The binder covers an exposed strand at the N-terminus of a RidA family protein from Bacteroidota, along with a neighbouring patch of largely nonpolar side chains. It is a 76-residue minibinder that lays its own strands along the target's and sets a helix over the patch.

Target sequence: MESIYFNFNILYISGAVTNDITAKGITSVYNALKASLSSYGATFEHVVKENLYTTDIETMKKYNYVRKGFYKGDFPAATWVQIERLYMPKAKLEVELIAHLPK

Starting binder: SNELEVNSGGKTRIIKLSSSDRKALLKYIFGPGLDKDKIKALIKRIMKEEGYKITITSVEVKDNRLTVHAKIEKLN

The two are predicted to dock like this:
């Protein structure tokens, strides 16, 4: 029995949060995620999984075009869930990422 | 990494992945439910381009490693 291996390194990006599901609030979340990715030499093209938690999924769907701009048409696997509440009582959206390191 | 490590006949060979193949492979690994069928198809194509026919018996992902168990035959 023979084998083929592929090794990969994974970066877990801490969740970014906003109290407002608007174009401005979503932009602030994805700019924070961009900064975190950049600190490891990564960009949104290195993202392989997105987990999105929101208290209002319909409003997030309405403003999804903002998020799409950051990925530039190259979307990761994504899970979107509407939840009762986030850790901070006023938070309405939290996004965490899993990315592969560029090297 | 951007490489496949192929262990066959007690020897190890390194195959460099194109940027697009690496990206596709990672998307299949991290996609919902681990898309084993797409992983198998991609690995078979890459190996065929390198001159090998493979018959895959299992695909697993553990500890940041994709492992494909297969019978590996050199074409011609």
């Amino acid at each position: 029995m023979e084998s083929i291996y592929f090794n990969f390194n994974i970066l877990y990006i801490s969740g970014a949060v906003t109290n407002d599901i608007t174009a401005k609030g979503i932009t602030s979340v994805y700019n924070a995620l961009k900064a975190s990715l950049s600190s490891y030499g990564a960009t949104f093209e290195h993202v392989v999984k997105e987990n999105l938690y929101t208290t209002d999924i319909e409003t997030m769907k309405k403003y999804n075009y903002v998020r799409k701009g950051f990925y530039k048409g190259d979307f990761p696997a994504a899970t979107w869930v509407q939840i009762e509440r986030l850790y901070m009582p006023k938070a309405k959206l939290e996004v965490e990422l899993i990315a592969h390191l560029p090297k | 990494s951007n490489e496949l490590e192929v262990n066959s006949g007690g020897k190890t060979r390194i195959i460099k992945l194109s940027s697009s193949d690496r990206k596709a492979l990672l998307k299949y690994i991290f996609g919902p439910g681990l898309d084993k069928d797409k992983i198998k198809a991609l690995i078979k194509r890459i190996m065929k381009e390198e001159g090998y026919k493979i018959t895959i018996t299992s695909v697993e992902v553990k500890d940041n490693r994709l492992t494909v168990h297969a019978k590996i035959e050199k074409l011609n």

All structures and binding outcomes here are computer predictions, not measurements. Each step alters the binder and is compared with the reference, the best design up to that point.

The first step, p.Asn7His, leaves predicted binding about the same. In the binder's first strand, either residue makes a backbone hydrogen bond to target Ser3 and rests against target Tyr5.

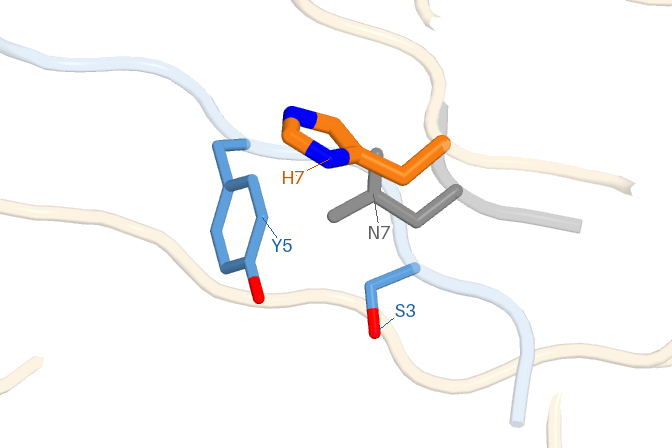
The change p.Asn7His beside target Ser3 and Tyr5, with the old side chain gray, the new one orange and target residues blue. Throughout, dashed lines are the polar contacts of just the one model drawn; the text follows the consensus of the predictions, so the two can differ.

With p.Ser1Phe/p.Phe30Met, the design is predicted to bind worse. Binder Ser1 had a backbone bond to target Asn7, and Phe30, in the first helix, lay against target Phe8, Ile10 and Val48. The variant cannot be placed reliably. Losing that aromatic ring may matter, but either change could be responsible.

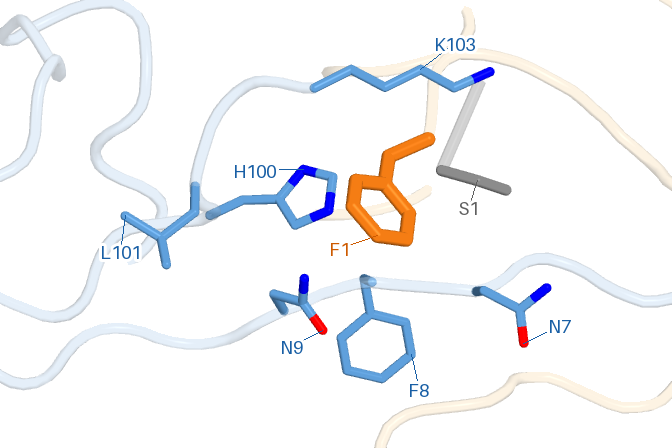
The change p.Ser1Phe near target Asn7, Phe8 and His100.

Next, p.Thr57Ser/p.Ala70Leu makes little predicted difference. The binder's third strand loses a glancing contact with target Met1. In its fourth, Leu70 keeps the backbone bond to target Glu2 and adds contact with Glu2, Ser3 and Ile4, while binder Ile72 leaves Ile4, perhaps an even trade.

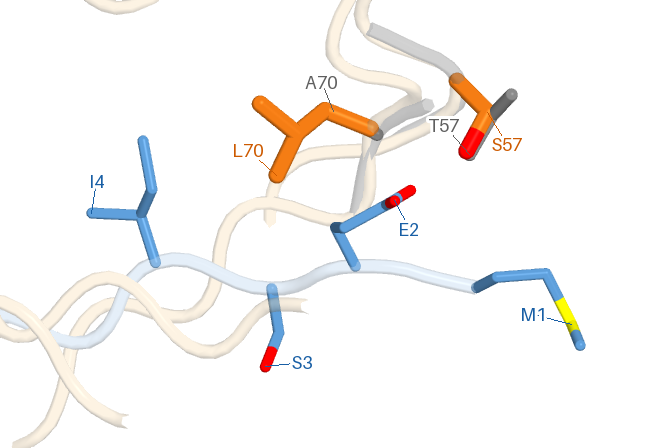
The changes p.Ala70Leu and p.Thr57Ser with target Met1, Glu2, Ser3 and Ile4.

Predicted binding holds level with p.Glu5Met/p.Ile72Leu. Binder Met5 pairs with and leans on target Tyr5 as the glutamate did, suggesting the charge is dispensable. Leu72 keeps its hold on target Glu2 but does not reach Ile4.

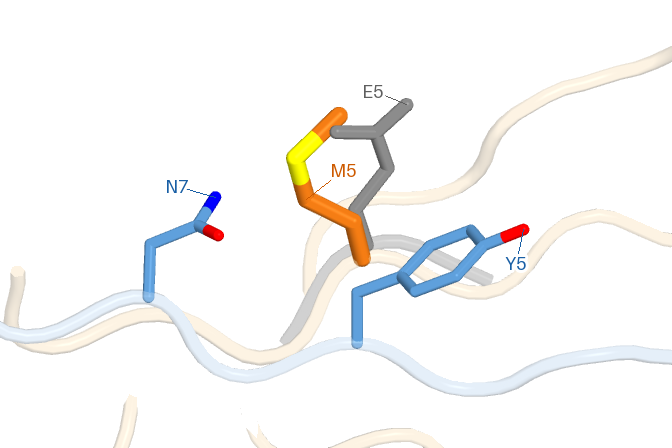
The change p.Glu5Met beside target Tyr5 and Asn7.

The change p.His69Lys is also predicted to be neutral. Both side chains only graze the start of the target chain from the fourth strand, and the lysine forms no salt bridge with target Glu2.

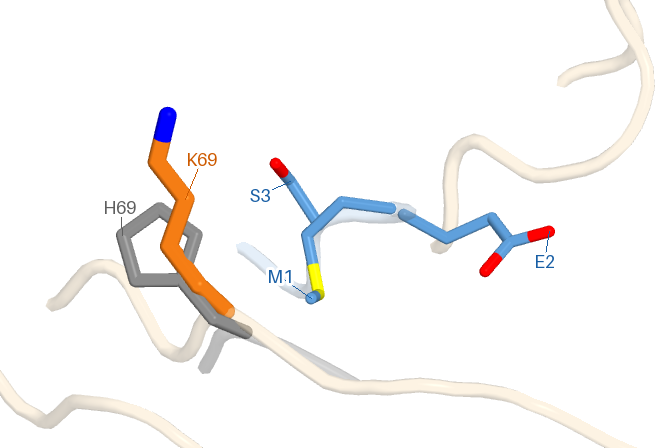
The change p.His69Lys near target Met1, Glu2 and Ser3.

For p.Ile54Glu, the prediction scarcely moves. The third-strand isoleucine only brushed target Ile4, and the glutamate finds no lasting partner, so little seems to be at stake.

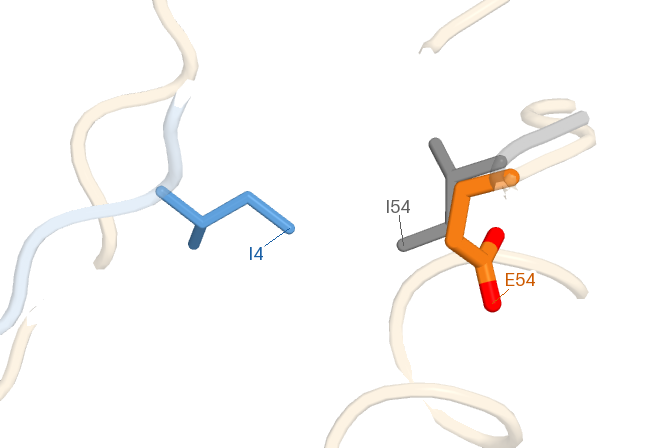
The change p.Ile54Glu near target Ile4.

The p.Leu66Lys variant is predicted to bind worse. Leu66, in the fourth strand, bonded to the backbone of target Phe6 and nestled against its ring. With lysine, the binder's placement becomes uncertain, plausibly because a charge is costly to bury against an aromatic side chain.

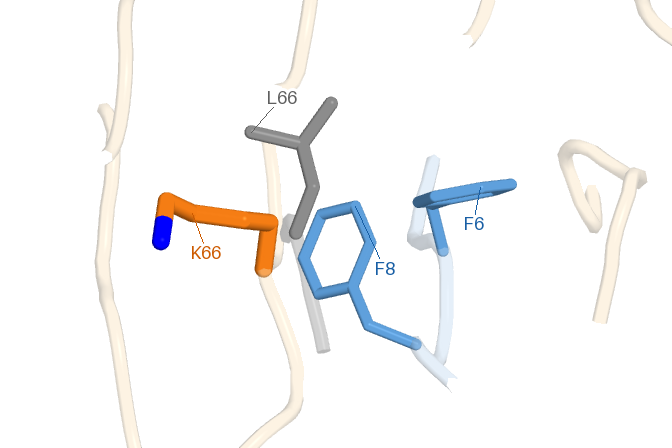
The change p.Leu66Lys beside target Phe6 and Phe8.

With p.Ala24Gln, predicted binding is essentially unchanged. This first-helix position makes no consistent contact with the target as either residue.

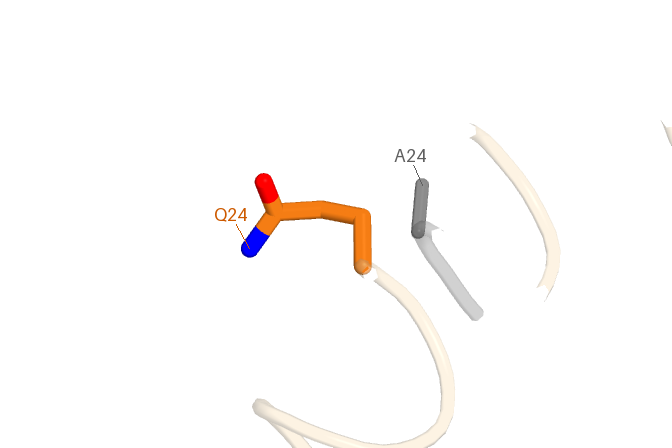
The change p.Ala24Gln, with no target residue close enough to draw.

The pair p.Ser20Ala/p.Tyr52Phe is predicted to bind about as well as the reference. Each removes a hydroxyl, from the first helix and a loop respectively, and neither site engages the target before or after.

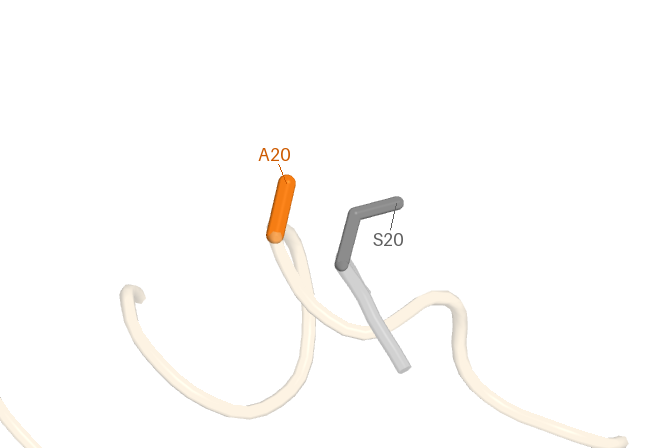
The change p.Ser20Ala, with no target residue near enough to show.

Combining p.Asn7His/p.His69Lys gives no predicted shift. Binder His7 still meets target Ser3 and Tyr5, and Lys69 stays on the fringe, much as each did alone.

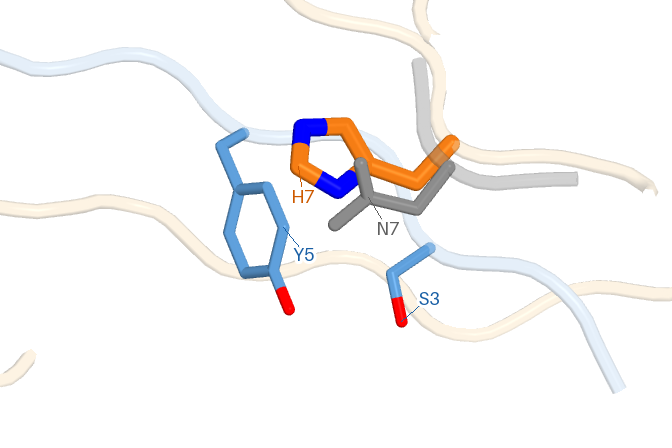
The change p.Asn7His, from the pair with p.His69Lys, beside target Ser3 and Tyr5.

With p.Gly9Leu, the design is predicted to bind better, and it becomes the reference. This loop position only skims target Glu2 as either residue. The differences appear in the first helix: binder Arg22 reaches target Phe6, Phe30 reaches Ile98, and Lys27 swaps its salt bridge with Asp74 for contact with Pro76. Replacing a flexible glycine may settle the binder, though some of these contacts also appeared in neutral steps.

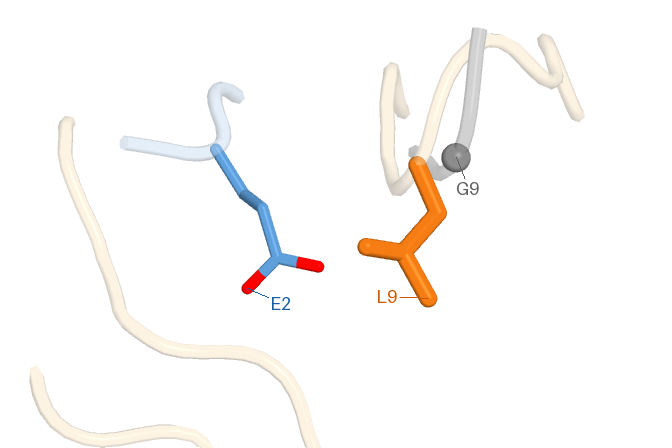
The change p.Gly9Leu near target Glu2.

On this Leu9 reference, p.Asn7His is predicted to bind worse. Its own contacts with target Ser3 and Tyr5 persist, but the binder's helix loses packing against target Phe6, Asp74 and Pro76. Nothing local explains that response.

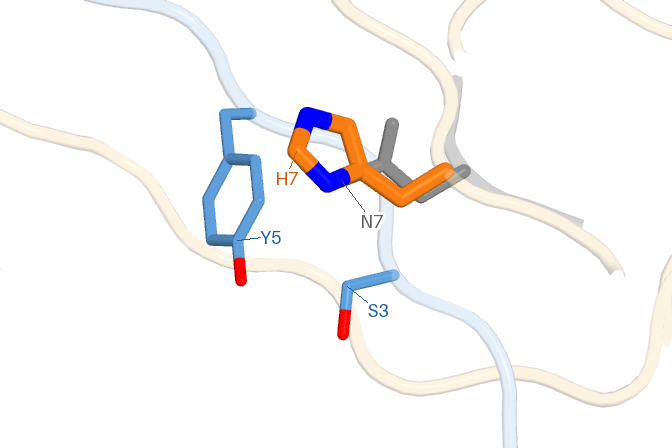
The change p.Asn7His in the Leu9 design, beside target Ser3 and Tyr5.

The change p.Ala70His makes predicted binding far worse. Histidine keeps the backbone bond to target Glu2 and presses against Glu2, Ser3 and Ile4. Binder Asn7 and Leu9 gain hydrogen bonds, but Ser8 loses its grip on target Glu2 and Asn7 leaves target Tyr5. The ring may disturb the first strand, although leucine's bulk was tolerated here earlier.

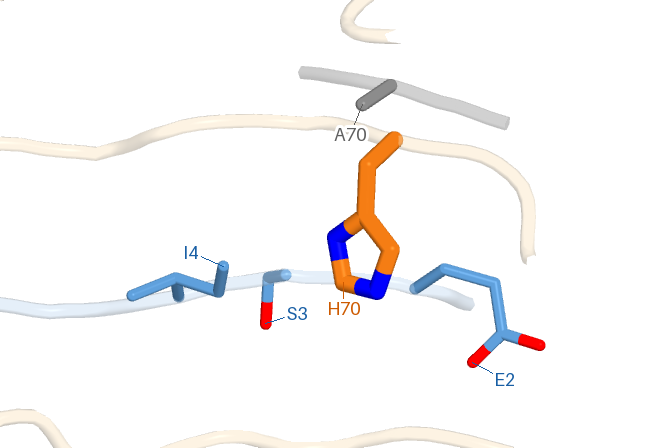
The change p.Ala70His against target Glu2, Ser3 and Ile4.

Together, p.Asn7His/p.Ala70His are predicted to bind worse than the reference, though less severely. His70 makes the same contacts, and His7 stays on target Tyr5. Binder Ser8 loses packing against target Glu2, and Ile72 lets go of it, while Leu9 gains a bond to it.

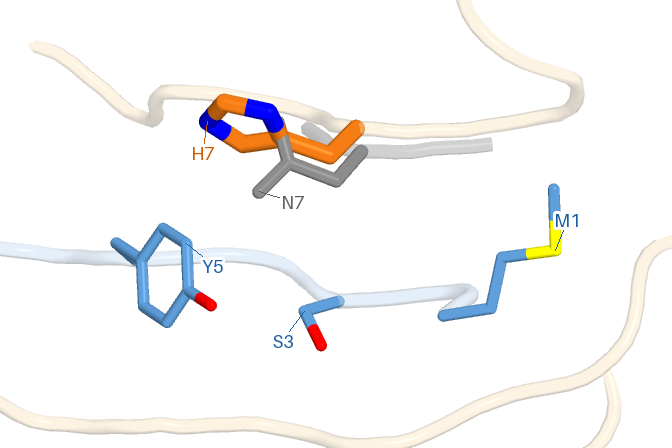
The change p.Asn7His, from the pair with p.Ala70His, near target Met1, Ser3 and Tyr5.

The pair p.Arg22Thr/p.Ala70His is predicted to bind better, and both changes carry forward. In the first helix, Arg22 lay against target Phe6 and hydrogen-bonded to His100 and the Leu101 backbone, whereas threonine hardly reaches the target. His70 again meets target Glu2, Ser3 and Ile4. Binder Ile72 releases that glutamate, but Ser8 holds on and Leu9 bonds to it.

Since His70 alone fared badly, Thr22 makes the difference in this setting, though it is never tried by itself. A shorter side chain might let the binder seat differently, but the contacts do not settle the matter.

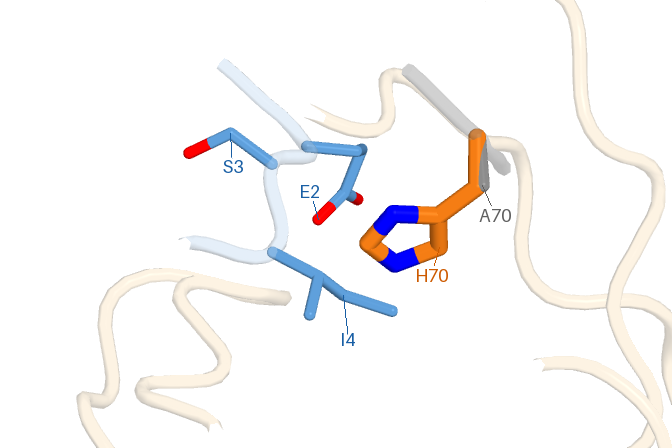
The change p.Ala70His, from the pair with p.Arg22Thr, against target Glu2, Ser3 and Ile4.

Against the updated reference, p.Asn7His has no appreciable predicted effect. Histidine keeps the backbone bond to target Ser3 and restores contact with Tyr5, while binder His69 gains a bond to Ser3. The effect of this swap evidently depends on the surrounding sequence.

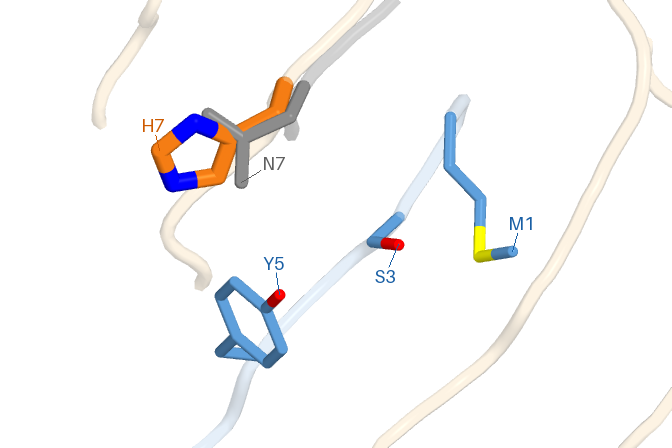
The change p.Asn7His in the Thr22 and His70 design, near target Met1, Ser3 and Tyr5.

Predicted binding stays level with p.Leu66Met. Methionine preserves both the backbone bond and the side-chain contact with target Phe6. Set beside the lysine result, this suggests that nonpolar character matters more here than exact shape.

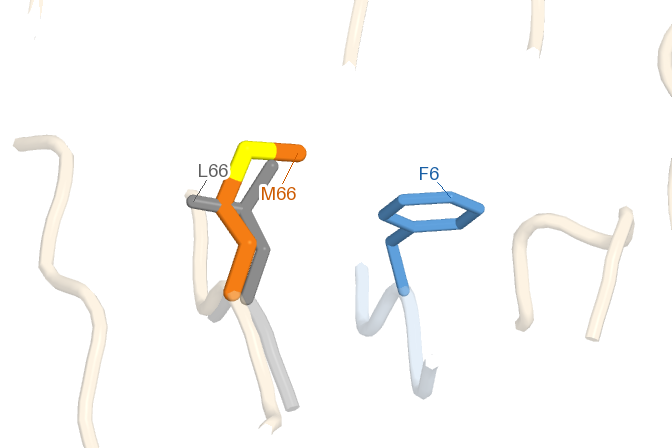
The change p.Leu66Met against target Phe6.

The p.Asn2Glu variant is predicted to bind better and takes over as the reference. In the binder's N-terminal loop, asparagine only brushed target Phe6. Glutamate rests against that ring and reaches target Lys103, forming a salt bridge and a hydrogen bond to its backbone. The charge pairing probably outweighs the loss of binder Ser1's bond to target Asn7.

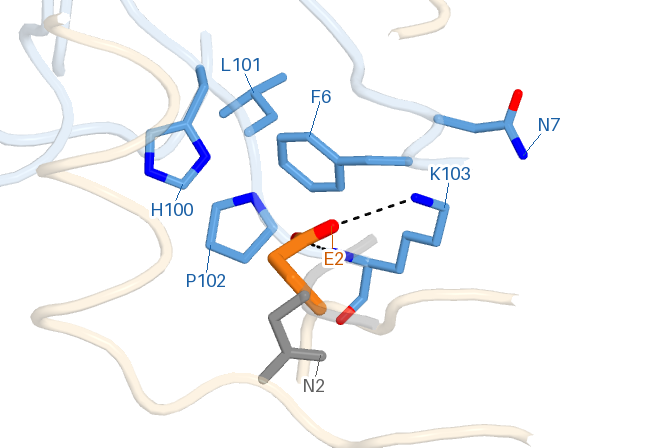
The change p.Asn2Glu among target Phe6, His100 and Lys103.

With p.Leu26Phe/p.Ile29Met, the design is predicted to bind far worse. Both helix positions still touch target Phe6 and Phe8, and Phe26 meets Val48 and His100 as leucine did. However, binder Lys23 loses its bonds to the backbone of target Glu45 and Val47, and Lys27 leaves Val48. The altered shapes may prop the helix away, but neither change can be singled out.

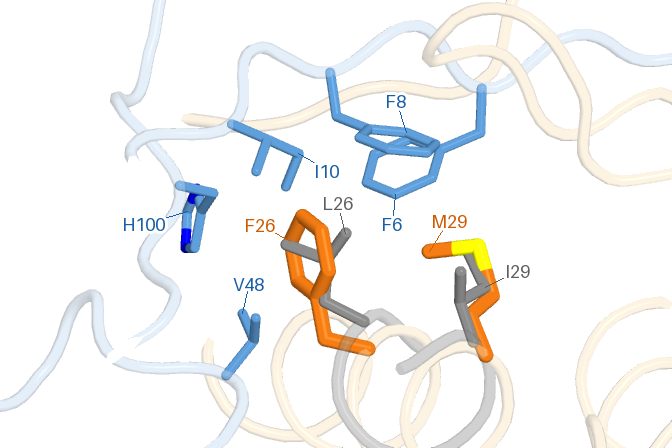
The changes p.Leu26Phe and p.Ile29Met against target Phe6, Phe8, Val48 and His100.

The best design overall carries p.Asn2Glu/p.Gly9Leu/p.Arg22Thr/p.Ala70His. It is predicted to bind far better than the starting binder, with a confidently modelled interface.

Final binder: SEELEVNSLGKTRIIKLSSSDTKALLKYIFGPGLDKDKIKALIKRIMKEEGYKITITSVEVKDNRLTVHHKIEKLN

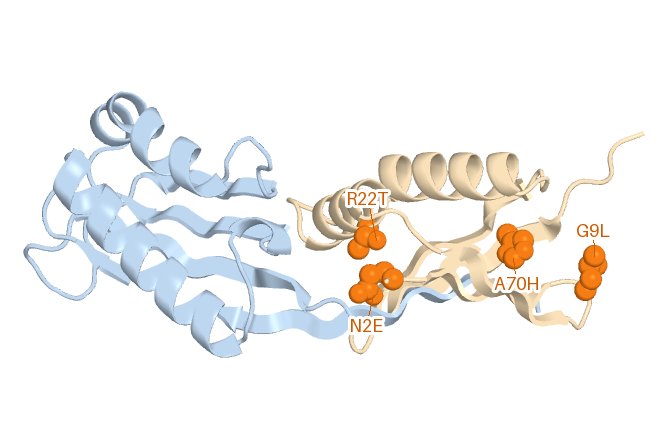
The final complex, with the target pale blue, the binder pale orange and side chains that differ from the start as orange spheres.

For this target, the predictions favor backbone pairing along the stretch from Glu2 to Phe8, supplied by binder positions 5, 7, 64, 66, 68 and 70. They also favor a nonpolar cover over target Phe6 and Phe8: leucine or methionine at binder position 66, with Leu26, Ile29 and Phe30 retained in the helix, although those helix residues were only changed in pairs.

Around that core, the predictions favor a binder glutamate at position 2 facing target Lys103, leucine over glycine at 9, and Thr22 together with His70. The best design also keeps binder Lys23 against target Asp74 and nearby backbone. They argue against lysine at binder position 66, Phe26 combined with Met29, Phe1 combined with Met30, and His70 while Arg22 remains. Histidine at 7 offers no predicted gain and sometimes carries a cost.